# Mutating a helical minibinder against HisH

The target is HisH, a subunit of imidazole glycerol phosphate synthase: MITIVDYGMGNLGSIRNMLTKIGAASEISSDPRAVMAAQKLILPGVGAFDAGMQSLERNGLRSVLDERVLGARVPTLGICLGMQLMTRHSAEGDRAGLGWIDAQVLRFEPGDAGLKVPHMGWNLVAPARPDALLENLPEQSRFYFVHSYYVACADRNDVLLTTSYGRQFDSGLHRDNVWGVQFHPEKSHKFGMQLLTNFANGCV

The starting binder has 80 residues: NEEEKLDKIIDKIFDIFEKVLKKYPDDYIVLHLVADVLNDLVGDVESKKLKEKLKKFLEKLLKRYPGFKDFAEIIEFLND

Predicted starting complex, target first:
């Protein structure tokens, strides 16, 4: 059973629908008691970092998430905003995050190369190493991105995936029981389905 | 019946996209929003009829915007 944390931000139905397609049992919940009983967690989200942190706190979810993720060490996947919320700090709103990962969130700068912001559409990922999350993914696996800010991990051992968009950035992370991806598996068709299958079945 | 509802929704979406692309023919954000919606629709349809309808529209867009590779990426998922 995977608990998808509902703190009021994002279209969580698409994640649940993809989990259903792969045969993984899941529930969407904003109830701290349901999160406290979770065996696996997805921390999803879209929108501004500071709004996301405020919503987690307003919903009484921060302390329960800290207990489940840091205390009980439940396998946890952050998706898009959810990955960013796991970090120490974001320039978006100049706000402290959950602090599970020693990383910061920075904005893409357009620069002289005419880089468009946000980064939108299909792009590649490059694995830093083998990982349970990446099992059976083909070479040249592509995922759907839509974001103006990116994660920069301080400990390079936490970096699982990198992506190039004007610059190389950390598009995936893994430390202990915590995984994060910047892209949207729920919008990434067969590639996203394989990644979510790996999380459901392989990430322990 | 759900397929018929989806068919009608797709027709409305195509009409909106034709109007929006006429008004903003080279807008980076508009092109990506169009592709985003079509990407989601491709994942939602199962019938051969609706897949062919989506494919024809995407091929039309790809001819109009040959450098916008997301349309080609989305078409690939219609081919299985």
């Amino acid at each position: 059973m995977i608990t998808i944390v509902d703190y009021g931000m994002g279209n969580l139905g698409s994640i649940r629908n993809m989990l259903t397609k792969i045969g993984a049992a899941s529930e969407i919940s904003s109830d701290p008691r349901a999160v406290m009983a979770a065996q696996k967690l997805i921390l999803p989200g879209v929108g501004a970092f500071d709004a996301g942190m405020q919503s987690l706190e307003r919903n009484g979810l921060r302390s329960v998430l800290d207990e489940r993720v840091l205390g009980a060490r439940v396998p946890t996947l952050g998706i898009c905003l959810g990955m960013q919320l796991m970090t120490r700090h974001s320039a978006e709103g100049d706000r402290a995050g959950l602090g599970w990962i020693d990383a910061q969130v920075l904005r893409f700068e357009p620069g002289d190369a005419g880089l468009k912001v946000p980064h939108m559409g299909w792009n590649l990922v490059a694995p830093a190493r083998p990982d349970a999350l990446l099992e059976n993914l083909p070479e040249q696996s592509r995922f759907y991105f839509v974001h103006s800010y990116y994660v920069a991990c301080a400990d390079r051992n936490d970096v699982l995936l990198t992506t190039s968009y004007g610059r190389q950035f950390d598009s995936g992370l893994h430390r202990d029981n915590v995984w994060g991806v910047q892209f949207h598996p729920e919008k990434s068709h067969k590639f996203g389905m394989q990644l979510l299958t790996n999380f459901a079945n392989g990430c322990v | 019946n759900e397929e018929e509802k989806l068919d009608k929704i797709i027709d409305k979406i195509f009409d909106i996209f034709e109007k929006v692309l006429k008004k903003y023919p080279d807008d980076y954000i508009v092109l990506h929003l169009v592709a985003d919606v079509l990407n989601d629709l491709v994942g939602d349809v199962e019938s051969k009829k609706l897949k062919e309808k989506l494919k024809k529209f995407l091929e039309k867009l790809l001819k109009r915007y040959p450098g916008f590779k997301d349309f080609a990426e989305i078409i690939e998922f219609l081919n299985d």

The site on HisH takes in the loop from Lys116 to Gly121, the strand residues Trp122, Arg142 and Tyr144, and the stretch from Lys187 to Phe191. The binder meets it with Tyr28, His32, Asp36, Asn39, Asp40 and Val42 on helix 2, and Glu73 and Phe77 on helix 4. Every structure and effect on binding here is computed, not measured.

## Phe17→Leu and Tyr28→Glu

With Phe17→Leu and Tyr28→Glu included, the binder is predicted to underperform the starting design. Binder Tyr28 lies against target Lys116 and hydrogen-bonds to the Pro118 backbone, whereas glutamate only grazes the lysine despite its complementary charge. Position 17 has no steady target contact either way, so the lost ring is the likelier cause.

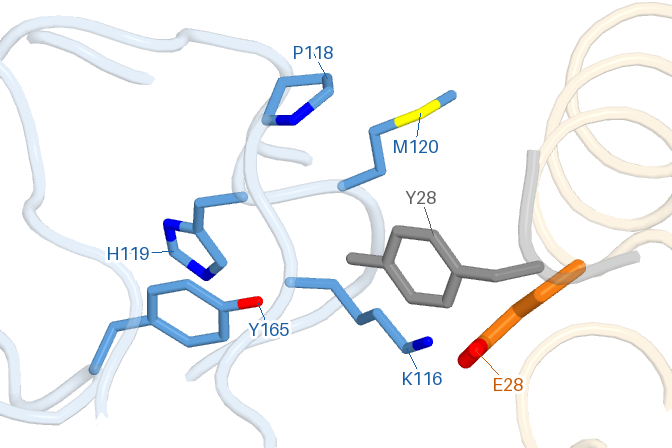
Tyr28→Glu near target Lys116 and Pro118, with the old side chain gray, the new one orange and target residues blue. Dashes in these pictures mark polar contacts in a single prediction; the text follows the consensus of the predictions, so the two can differ.

## Tyr28→Lys

Let's talk about Tyr28→Lys. It hurts predicted binding. Lysine keeps neither of the tyrosine's contacts, and binder Asn39 loses part of its hold too. A flexible, positive side chain is probably a poor replacement for a ring beside target Lys116.

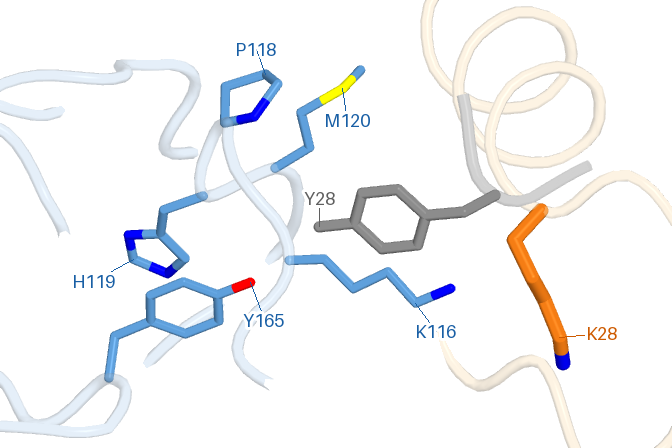
Tyr28→Lys beside target Lys116, Pro118 and Met120.

## Leu33→His and Asp70→Gly

As far as predicted binding goes, Leu33→His with Asp70→Gly is detrimental. Neither residue at binder position 33 steadily touches HisH, while glycine gives up Asp70's glancing contact with target Gly121, Trp122 and Tyr144. Glycine may also loosen helix 4, though either mutation could be responsible. The starting design stays.

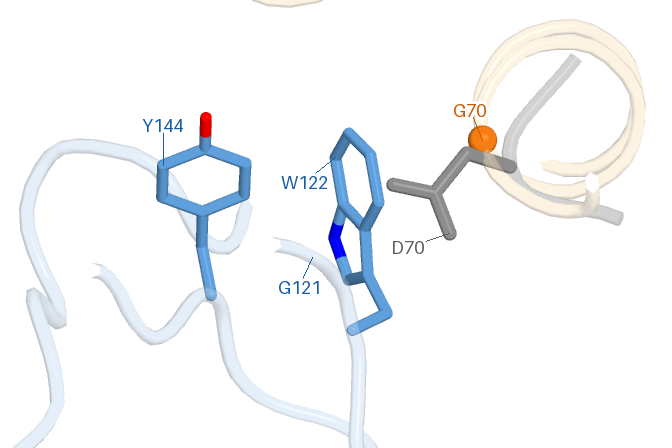
Asp70→Gly with target Gly121, Trp122 and Tyr144.

## Glu73→Ile

If Glu73→Ile is applied, binding is expected to go up. Isoleucine gives up a salt bridge to target Arg142 but still rests against that residue and Trp122, and binder Asp70 now settles onto Trp122. A nonpolar neighbour apparently suits the indole well enough to outweigh the lost charge pair. This becomes the best design so far.

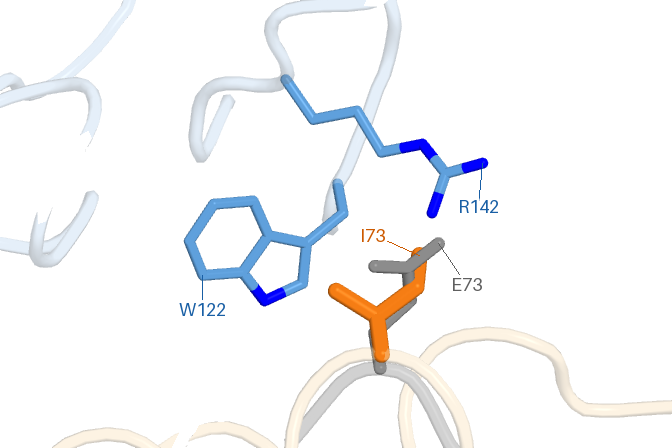
Glu73→Ile with target Trp122 and Arg142.

## Asp36→Ile and Lys69→Ile

A candidate carrying Asp36→Ile and Lys69→Ile is predicted to fall far behind the best design so far. Binder Asp36 hydrogen-bonds to target Tyr144 and pairs with Lys187; isoleucine touches both but can make neither bond. Binder position 69 also loses its hydrogen bond to the target's Trp122 backbone. These polar losses plausibly explain the drop, in unknown proportions.

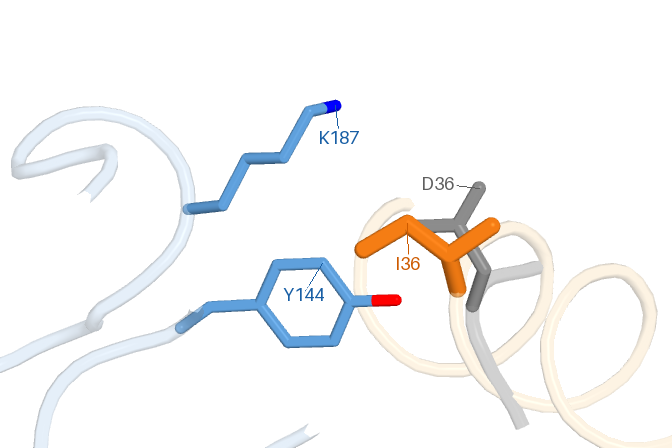
Asp36→Ile with target Tyr144 and Lys187.

## Asn39→Trp and Phe77→Gln

Consider Asn39→Trp with Phe77→Gln. The pair badly hurts predicted binding. Binder Asn39 had hydrogen-bonded to target Trp122, His189 and the Lys187 backbone, while Phe77 covered target Trp122 and His189 through Phe191. The candidate cannot be placed reliably, so crowding at 39 and lost nonpolar surface at 77 are only guesses.

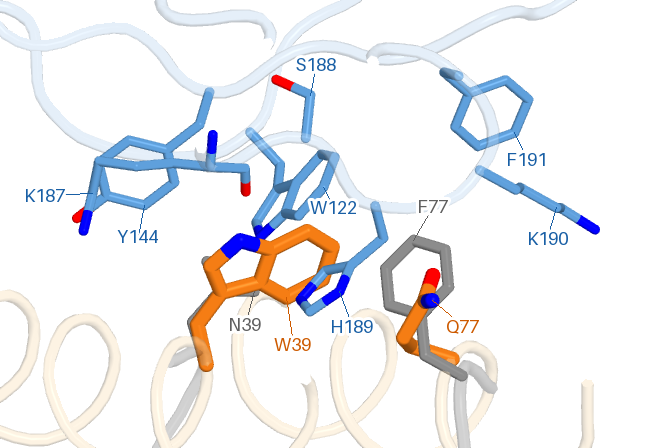
Asn39→Trp and Phe77→Gln laid onto the earlier design's pose, near target Trp122, Lys187, His189 and Phe191.

## Asp70→Ala

For computed binding, Asp70→Ala is strongly detrimental. In the best design so far, Asp70 sits against target Gly121 and Trp122 and hydrogen-bonds to the Trp122 backbone. Alanine does none of this, and binder Tyr28 and Asn39 lose their hydrogen bonds to target Pro118 and Trp122, respectively. That suggests Asp70 helps seat helix 2 as well as its own.

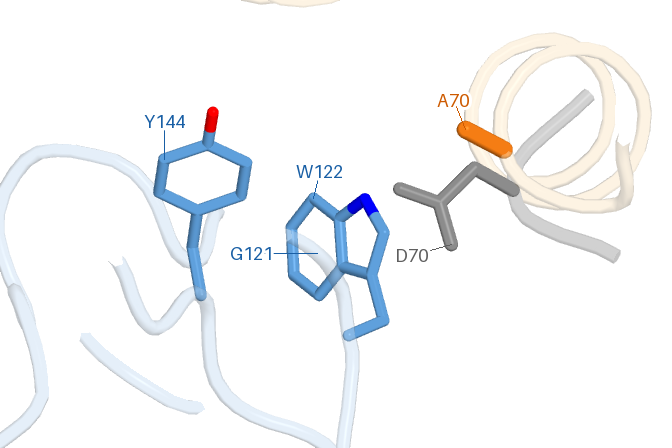
Asp70→Ala with target Gly121, Trp122 and Tyr144.

## Tyr28→Arg and Asp70→Glu

If we make Tyr28→Arg and Asp70→Glu, predicted binding goes down. Arginine reproduces the tyrosine's contacts with target Lys116 and Pro118. Glutamate keeps target Gly121 but loses Trp122, which binder Asn39 also releases. The longer acid may fit poorly, though this pair doesn't isolate it.

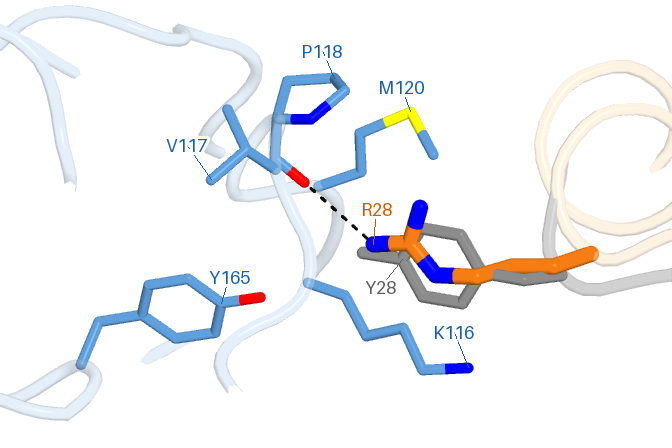
Tyr28→Arg with target Lys116, Val117 and Pro118.

## His32→Gln and Phe77→Met

As long as His32→Gln and Phe77→Met are included, the binder is predicted to outbind the best design so far. Gln32 stays against target Met120, and Met77 keeps all of the phenylalanine's partners. Binder Asp36 now reaches target Met120 and binder Asn39 reaches target Tyr144, although Tyr28 loses its hydrogen bond. The more flexible side chains may let helix 2 settle closer. Both mutations are carried forward.

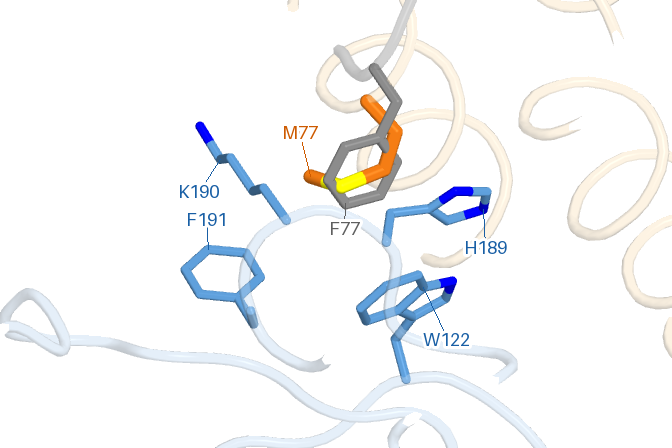
Phe77→Met with target Trp122, His189, Lys190 and Phe191.

## Asn39→Ala and Asp70→Tyr

Now take Asn39→Ala with Asp70→Tyr. Together they severely hurt predicted binding. Alanine cannot make Asn39's side-chain hydrogen bonds, and tyrosine puts a large ring where Asp70 met target Gly121 and Trp122. Either could unseat the binder, but no trustworthy complex emerges to show the new contacts.

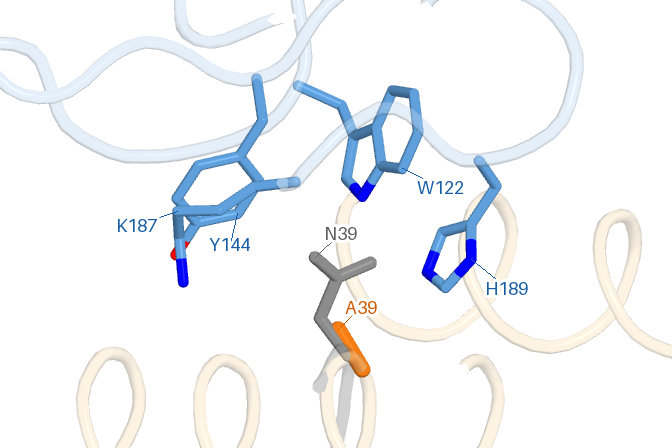
Asn39→Ala laid onto the earlier design's pose, with target Trp122, Tyr144, Lys187 and His189.

## Phe68→Asn and Leu78→Ala

As far as modelled binding goes, Phe68→Asn with Leu78→Ala is beneficial. Neither binder position, 68 in a loop or 78 in helix 4, steadily touches HisH before or after, so direct contacts don't explain it. Elsewhere, binder Tyr28 regains its bond to the target's Pro118 backbone and binder Leu33 meets target Met120, perhaps through a shift between the helices. Both mutations are kept.

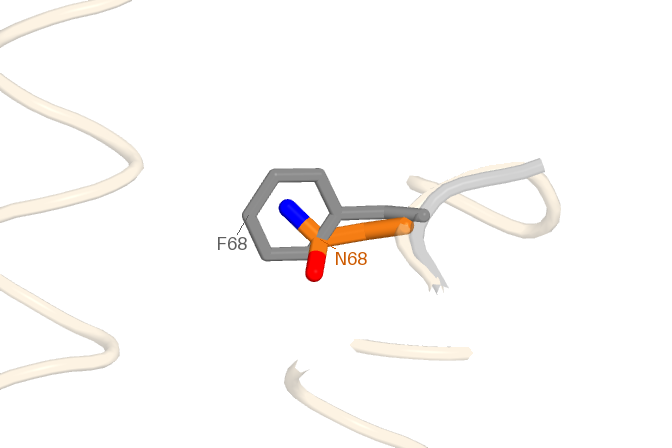
Phe68→Asn, with no target residue near enough to draw.

## Gly43→Leu

If Gly43→Leu is applied, binding is expected to stay about flat. This helix 2 glycine only brushes target Lys21 and His189. Leucine lies against target Met18, Lys187 and His189, and its backbone hydrogen-bonds to target Lys21. The added contacts bring no evident gain, and glycine stays.

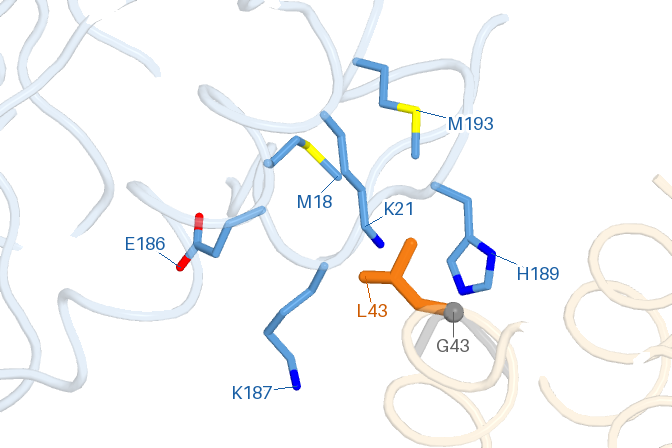
Gly43→Leu with target Met18, Lys21, Lys187 and His189.

## Asn39→Thr

With Asn39→Thr in place, the binder is predicted to trail the best design so far by a wide margin. Threonine still bonds to target Trp122 but loses His189, Tyr144 and the Lys187 backbone. A new bond from binder Asp80 to target His189 doesn't compensate. The shorter, branched side chain presumably cannot span the site as the amide does.

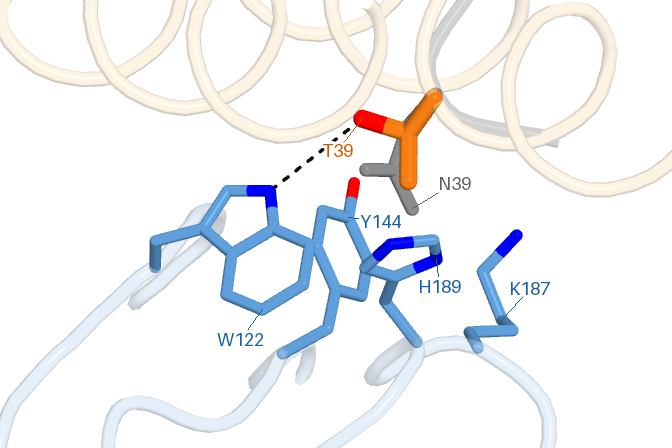
Asn39→Thr with target Trp122, Tyr144, Lys187 and His189.

## Tyr28→His and Leu33→Tyr

Let's look at Tyr28→His with Leu33→Tyr. They leave predicted binding about the same. His28 still leans on target Lys116 without the bond to Pro118, and Tyr33 loses target Met120. Unless the mutations offset each other, those lost contacts seem dispensable. Neither mutation is kept.

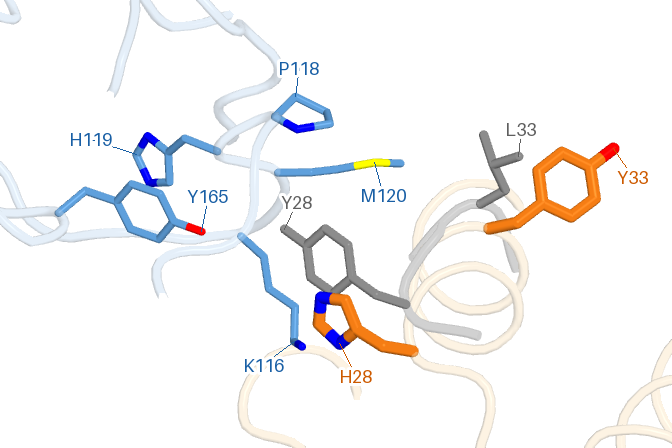
Tyr28→His and Leu33→Tyr with target Lys116, Pro118 and Met120.

## Leu33→Met

For predicted binding, Leu33→Met is essentially neutral. Methionine touches target Met120 as leucine does, one nonpolar side chain standing in for another. The backbone of binder Gly43 gains a hydrogen bond to target Lys21 with no clear benefit, and leucine stays.

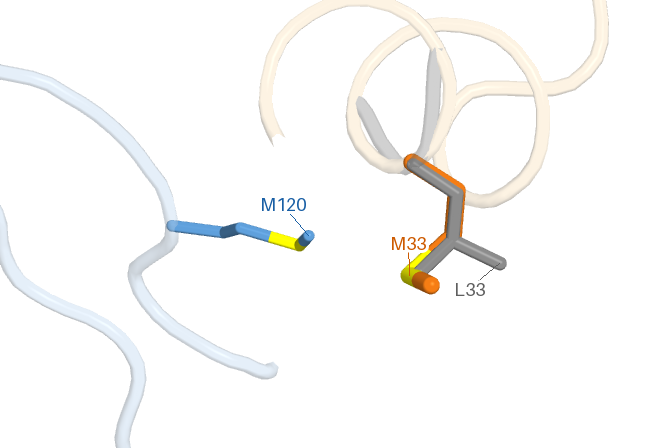
Leu33→Met beside target Met120.

## Asn39→Ser and Glu46→Phe

If Asn39→Ser and Glu46→Phe are applied, computed binding goes down. Serine holds target His189 but loses Trp122, Tyr144 and Lys187, and binder Asp36 loses its bond to target Tyr144. In a binder loop, Glu46 only skims target Lys21, and phenylalanine finds no steady partner. Serine is the likelier cause since, like threonine, it keeps only part of the asparagine's network.

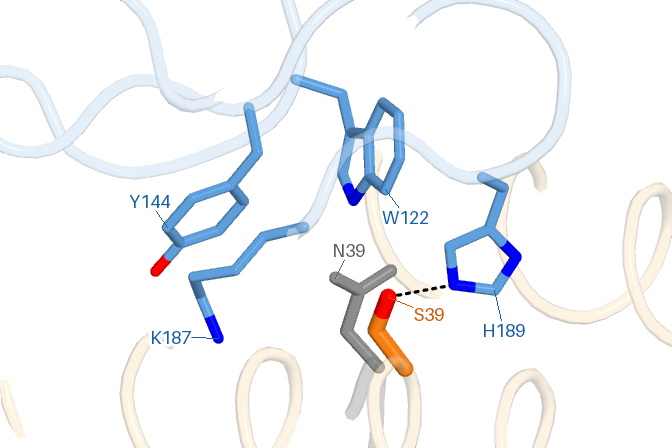
Asn39→Ser with target Trp122, Tyr144, Lys187 and His189.

## The final design and what HisH wants

The best design overall carries His32→Gln, Phe68→Asn, Glu73→Ile, Phe77→Met and Leu78→Ala. It has a confidently modelled interface and is predicted to bind far better than the start.

Its sequence is: NEEEKLDKIIDKIFDIFEKVLKKYPDDYIVLQLVADVLNDLVGDVESKKLKEKLKKFLEKLLKRYPGNKDFAIIIEMAND

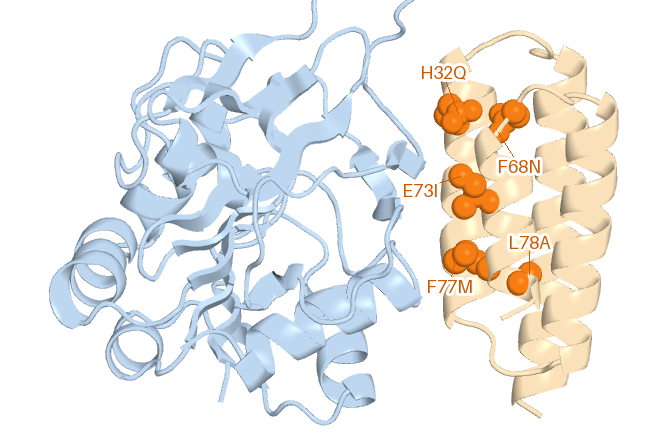
The final complex, with HisH pale blue, the binder pale orange and side chains that differ from the start as orange spheres.

The predictions favor a binder with a precisely fitted polar centre. Asn39 links target Trp122, His189 and the Lys187 backbone, and Asp70 holds the target's backbone at Trp122; replacing either alone is very costly. Binder Asp36, bonded to target Tyr144 and Lys187, also looks important, though it changes only in a pair.

Around that centre, they favor nonpolar side chains against target Trp122: isoleucine at 73 and methionine at 77, the latter arriving together with Gln32, which finally bonds to the target's Met120 backbone. An aromatic ring at 28 appears to suit target Lys116. Binder Asp40, Glu76 and Asp80 form salt bridges with target Lys187, Arg142 and Lys190, respectively, but their worth is untested.

The predictions argue against resizing binder residues 39 or 70, stripping the polar groups from 36 and 69 together, or putting a charge at 28, and they show no clear reward for a leucine's extra bulk at 43.